# Side-chain swaps in a minibinder against a bacterial cupin

The target is a bacterial cupin.

Target sequence: MDATSTIFEDNDRVRVTEWRFEPGEETGWHRHELDYTVVPISTGTLTIVDRSGTETLNHMSDGIPYFRYAGAEHNVINRSDSELAFIEIEII

Starting binder sequence: MIDPRDERILDALRDAFPVLERRYGGRAERYMRAVLRRFGYDDDEIEAALAQVLEELARRARRRR

All structures and binding outcomes described here are computed, and none comes from measurement.

## 1. Arg23→Asn/Tyr31→His

In the starting binder, Arg23 of helix 1 rests on target Phe8 and forms a salt bridge with Glu18, close to the like-charged Arg20. Binder Tyr31, in helix 2, contacts target Val39, Ile41, Gly63 and Ile87 and hydrogen-bonds to Asp62.

The mutant is strongly disfavored by the calculation, and the starting design remains the current lead. No reliable binding mode emerges. Smaller polar side chains probably cover these hydrophobic patches poorly, although the two effects cannot be separated.

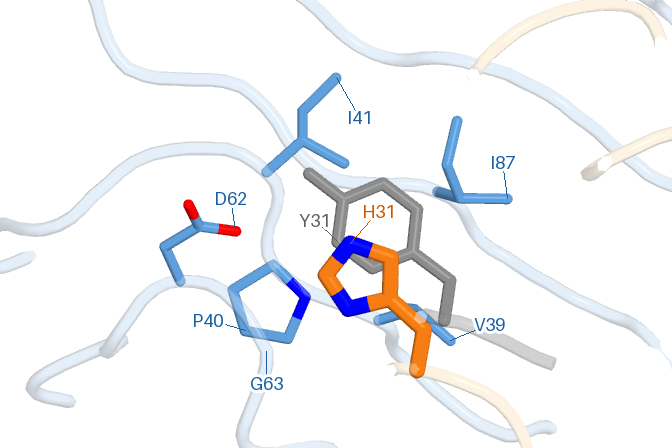
Tyr31→His near target Val39, Ile41, Asp62 and Ile87, with the old side chain in gray, the new one in orange and target residues in blue. These views use one predicted model apiece and draw its polar contacts as dashes; some don't hold up in repeat predictions, and the text doesn't count them.

## 2. Met1→Arg/Tyr31→Phe

Binder Met1 has no persistent partner, while Tyr31 lies on the target's Val39, Ile41 and Ile87 patch and bonds to Asp62.

Predicted affinity increases, and both swaps are carried forward in the current lead. Arg1 lies against target Tyr69. Phe31 keeps the hydrophobic patch without the hydrogen bond, and binder Val19 gains contact with target Glu9 and Val16, although salt bridges to target Glu18 and Asp62 disappear. The ring appears sufficient at position 31, but either swap could account for the gain.

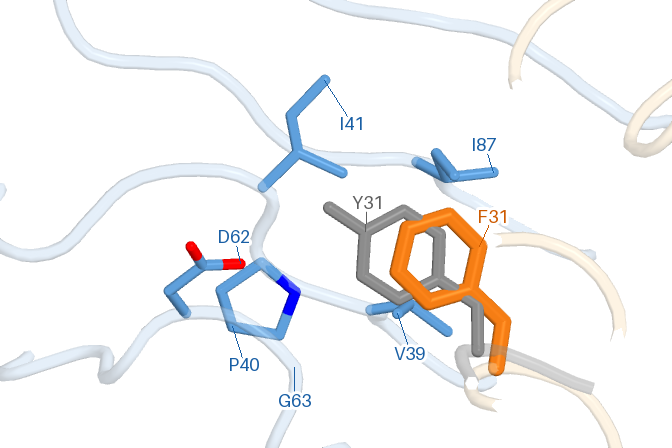
Tyr31→Phe with target Val39, Ile41, Asp62 and Ile87.

## 3. Val19→Thr

Binder Val19, in helix 1, touches target Phe8, Glu9 and Val16. The swap is predicted to be deleterious and is not retained. Of those partners, Thr19 keeps only Phe8. Threonine has valine's shape with a hydroxyl replacing a methyl, so the likely cost is nonpolar contact lost without a compensating hydrogen bond at this position.

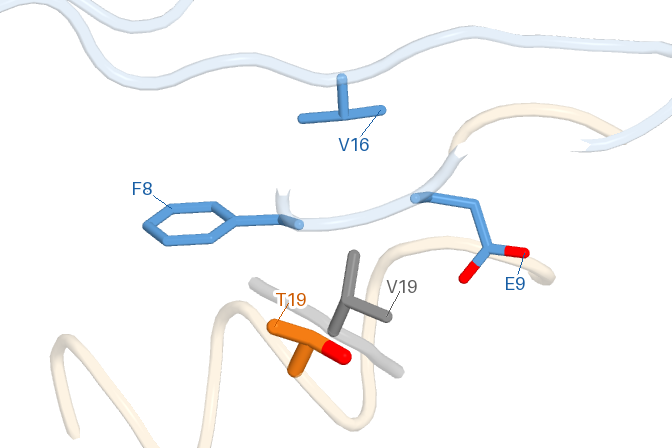
Val19→Thr beside target Phe8, Glu9 and Val16.

## 4. Arg1→Ala/Leu20→Ala

Binder Arg1 contacts target Tyr69, and Leu20 in the binder's first helix sits against target Ile87. The result is a large predicted loss, leaving the current lead unchanged. The mutant cannot be placed on the target with confidence. Truncating leucine plausibly opens a cavity over the target's strands, and removing the arginine side chain may add to the damage.

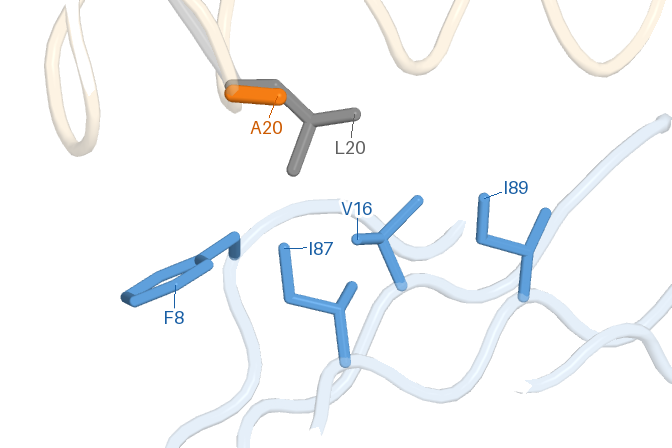
Leu20→Ala with target Phe8, Val16, Ile87 and Ile89.

## 5. Phe39→His

Binder Phe39, in helix 2, lies against target Phe67. The swap is predicted to be neutral and is not adopted. His39 keeps the same partner, while contacts elsewhere are both gained and lost. A more polar ring seems able to do the same job here.

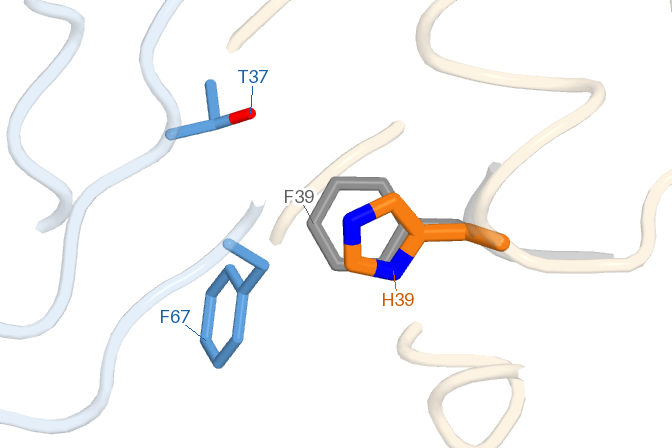
Phe39→His next to target Thr37 and Phe67.

## 6. Arg1→Phe/Val19→Met

Binder Arg1 meets target Tyr69, and binder Val19 meets target Phe8, Glu9 and Val16. This mutant scores below the current lead and is dropped. Phe1 finds no lasting partner, and Met19 touches only Phe8. Binder Arg23 regains its salt bridge to target Glu18 but also nears target Arg20. Methionine may fit less snugly than compact valine, though neither swap is tested alone.

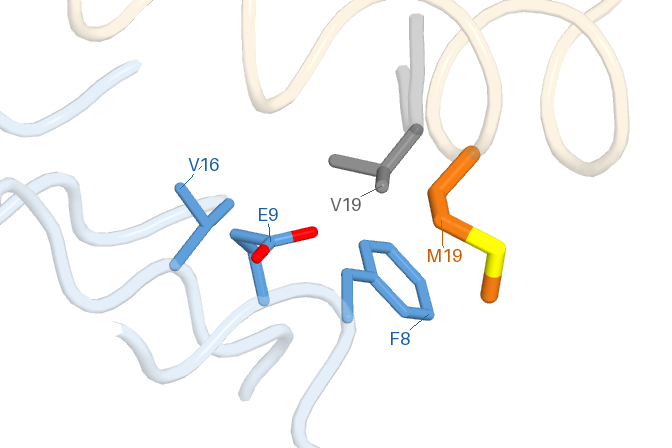
Val19→Met with target Phe8, Glu9 and Val16.

## 7. Leu20→Val

Binder Leu20 rests on target Ile87. Predicted affinity decreases, so leucine stays. Val20 still reaches Ile87, and binder Ala16 now touches target Ile89, so lost partners do not explain the result. The shorter side chain may fill the space less completely, and its β-branching is less suited to a helix.

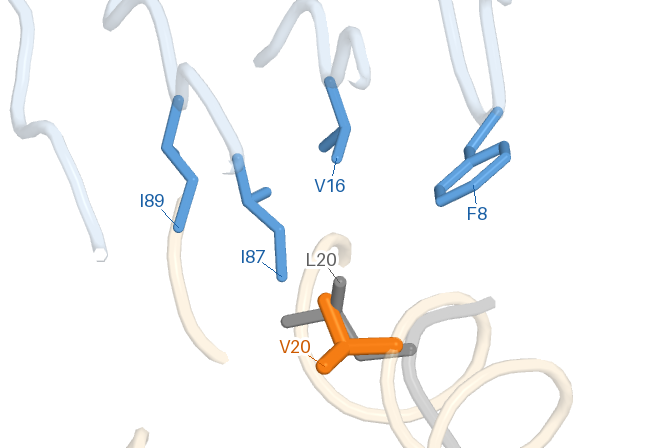
Leu20→Val among target Phe8, Val16, Ile87 and Ile89.

## 8. Arg8→Met

Binder Arg8, in helix 1, only grazes target Ile91 and Ile92. The calculation disfavors the swap, and it is not kept. Met8 settles against Ile91, but binder Val19 loses target Val16. Closer packing at one spot may come at the expense of fit further along the helix.

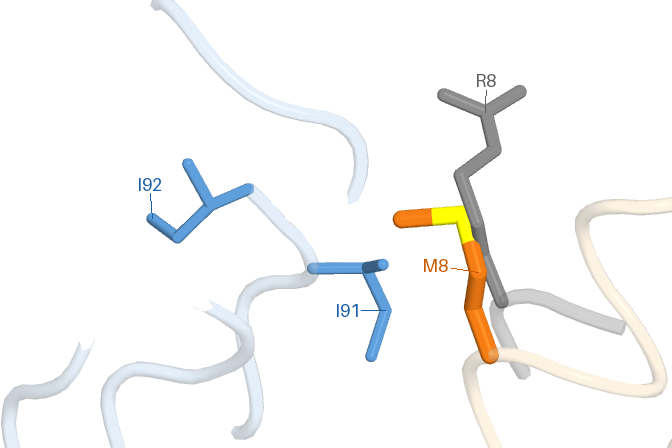
Arg8→Met near target Ile91 and Ile92.

## 9. Arg23→Val

In the current lead, Arg23 lies against target Phe8 without a salt bridge to Glu18. Valine gives a predicted loss and is discarded. Val23 still touches Phe8, but binder Val19 parts from target Glu9. A short, branched side chain may cover the aromatic ring less well than one with a flat end group.

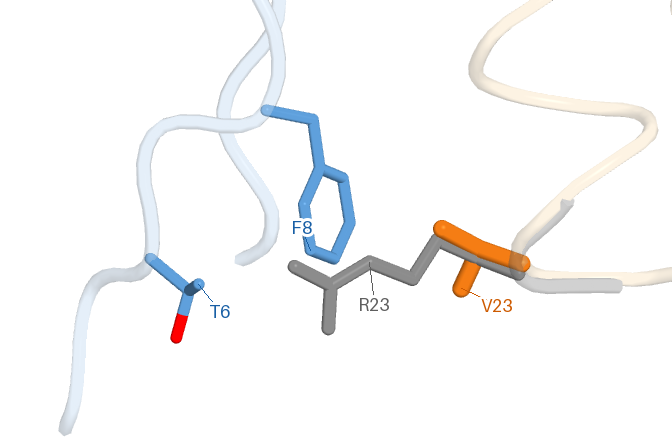
Arg23→Val with target Thr6 and Phe8.

## 10. Arg1→Lys/Leu13→Val

Binder Arg1 contacts target Tyr69, while Leu13 of helix 1 makes marginal contact with target Ile89. The pair is predicted to be deleterious, and neither swap is retained. Lys1 preserves the Tyr69 contact, but Val13 has no stable partner. Binder Ala12 and Val19 lose target Val14 and Val16, respectively, as other helix 1 contacts form. This suggests a shift of the helix, which cannot be assigned to one swap.

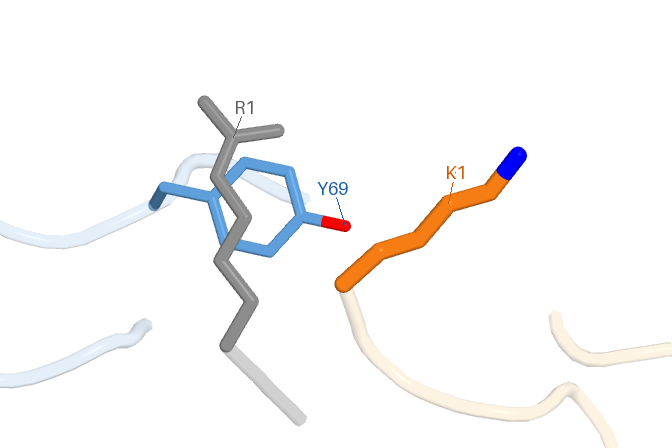
Arg1→Lys beside target Tyr69, with the old binder superposed on the new pose.

## 11. Arg27→Trp

Binder Arg27, in helix 2, forms a salt bridge with Asp62 in a target loop. The mutant scores far below the current lead and is rejected. Trp27 makes no sustained contact, and binder Val19 loses target Val16. The likely cause is removal of a charge pair, for which the bulky neutral ring supplies no replacement.

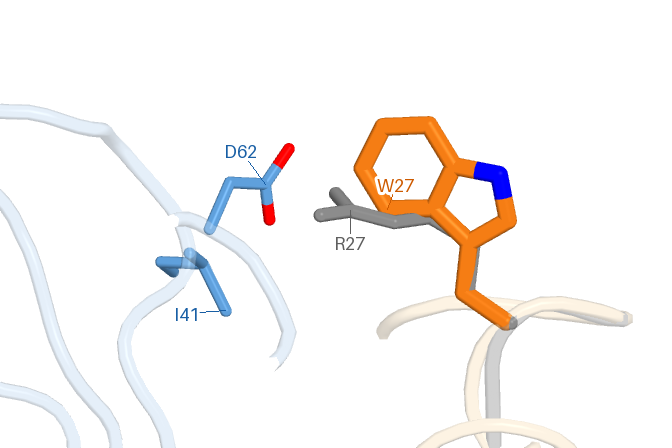
Arg27→Trp with target Ile41 and Asp62.

## 12. Arg38→Leu

Binder Arg38, in helix 2, only brushes target Pro65 and Phe67. The swap is predicted to be beneficial and joins Arg1 and Phe31 in the current lead.

Leu38 nestles against target Pro65, Tyr66 and Phe67, whose rings probably suit a nonpolar side chain better than a charged one. Other parts of the helix also engage: Arg27 hydrogen-bonds to the backbone of target Ile41, Phe31 reaches target Gly63, and Phe39 reaches target Ile91.

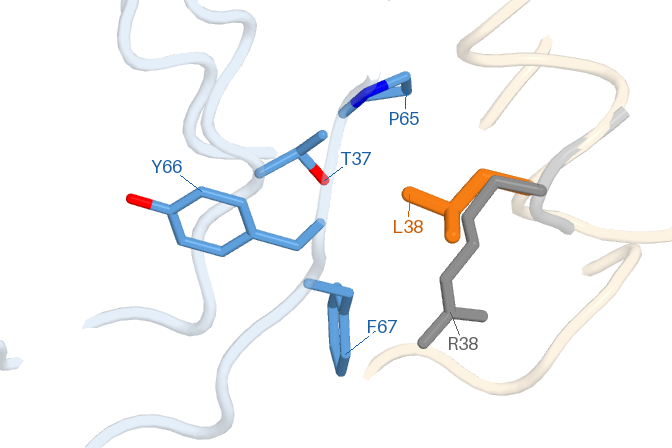
Arg38→Leu with target Thr37, Pro65, Tyr66 and Phe67.

## 13. Arg1→Met/Tyr24→Arg

Binder Arg1 touches target Tyr69. Binder Tyr24, in helix 1, contacts target Phe8, Ile41 and Ile87 and hydrogen-bonds to Glu18.

Predicted affinity decreases sharply, and the current lead stands. Arg24 pairs with Glu18 but gives up the hydrophobic contacts and lies near target Arg20. Met1 is disengaged, and binder Ile2 loses its hold on target Asp35 and Ile91. The salt bridge probably cannot offset lost packing and charge repulsion, though the position 1 swap may contribute.

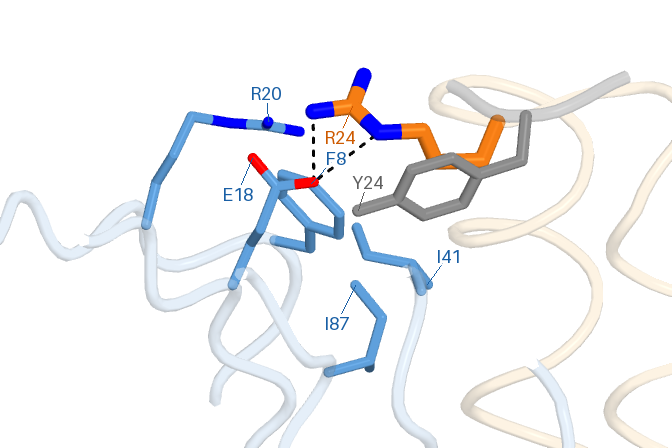
Tyr24→Arg among target Phe8, Glu18, Arg20, Ile41 and Ile87.

## 14. Tyr24→Met

Binder Tyr24, which bridges target Phe8, Ile41, Ile87 and Glu18, is now replaced alone. The mutant is disfavored by the calculation and set aside. Met24 only skims target Val39, Ile41 and Ile87, and binder Arg27 and Phe31 both lose contact with Ile41. Hydrophobicity alone seems insufficient at a site where tyrosine offers both a broad ring and a hydrogen bond.

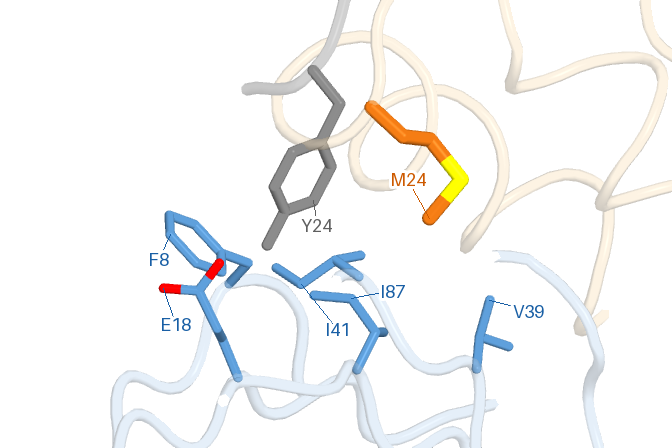
Tyr24→Met with target Phe8, Glu18, Val39, Ile41 and Ile87.

## 15. Arg23→His

Binder Arg23 leans on target Phe8. The mutant scores about level with the current lead, which is kept. His23 maintains that contact, and the rest of the interface is unchanged. Together with the valine result, this suggests that a flat surface matters more here than positive charge.

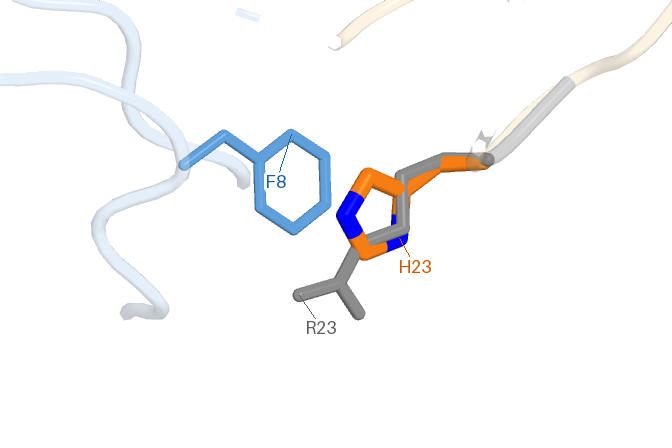
Arg23→His beside target Phe8.

## 16. Val19→Thr/Arg23→His

In the current lead, Val19 touches target Phe8 and Glu9, and binder Arg23 also touches Phe8. The combination is predicted to be neutral and is not carried forward. Both new residues contact Phe8, and Thr19 hydrogen-bonds to its backbone. That bond, absent in mutant 3, may compensate for the added polarity. Because Leu38 and His23 both distinguish the two mutants, the source of this tolerance is unresolved.

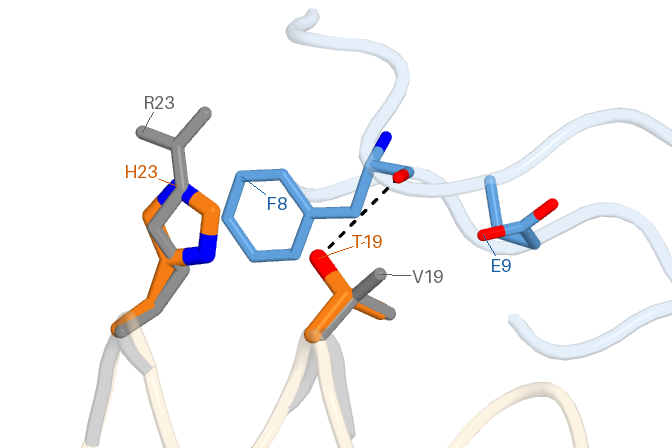
Val19→Thr/Arg23→His with target Phe8 and Glu9.

## 17. Ala34→Trp

Binder Ala34, in helix 2, sits against target Pro65. The swap brings a predicted loss, so alanine remains. Trp34 touches target Ile64 as well as Pro65, but binder Phe39 loses target Ile91. The large ring may keep the helix from seating closely despite its added contact.

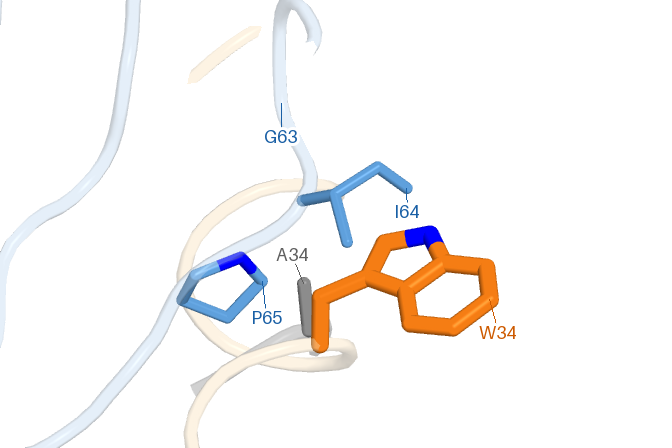
Ala34→Trp near target Gly63, Ile64 and Pro65.

## 18. Ile2→Val

Ile2, in the binder's N-terminal loop, contacts target Ile91 and makes a backbone hydrogen bond to target Asp35. Predicted affinity is essentially unchanged, and isoleucine is retained. Val2 has no persistent contact, which suggests that these peripheral interactions contribute little.

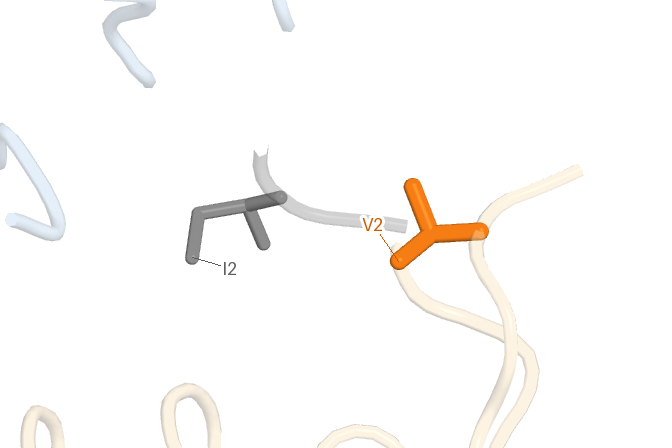
Ile2→Val with the old binder superposed on the new pose and no target residue close enough to draw.

## Final design and interface preferences

The best design overall is mutant 12, carrying Met1→Arg/Tyr31→Phe/Arg38→Leu. It scores far above the starting binder, and its interface is predicted with confidence.

Final binder sequence: RIDPRDERILDALRDAFPVLERRYGGRAERFMRAVLRLFGYDDDEIEAALAQVLEELARRARRRR

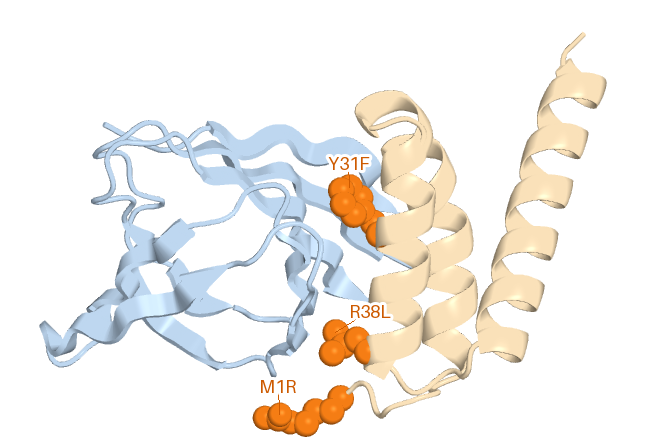
The final complex, with the target in pale blue, the binder in pale orange and side chains that differ from the start as orange spheres.

The predictions favor two helices presenting a largely nonpolar face to the target's strands and adjoining loops. Over target Phe8, Val39, Ile41 and Ile87, they favor compact Val19, full-length Leu20 and aromatic Tyr24 and Phe31 on the binder. Along target Pro65 to Phe67, they favor small Ala34 and nonpolar Leu38, the only swap to give a predicted gain by itself. Binder positions 23 and 39 accept histidine, consistent with a need for flat groups against target Phe8 and Phe67.

The favored polar contacts join binder Tyr24 to target Glu18 and binder Arg27 to target Asp62. Binder Asp15 also pairs with target Asn11 and Arg13, but is untested. Arg1 against target Tyr69 may help, although it is never varied alone.

The calculations disfavor shortening position 20, placing valine at 23 or methionine at 8, removing the ring at 24, and putting tryptophan at 27 or 34. Added hydrophobic contact appears to be favored only where the rest of the helix stays seated on the target.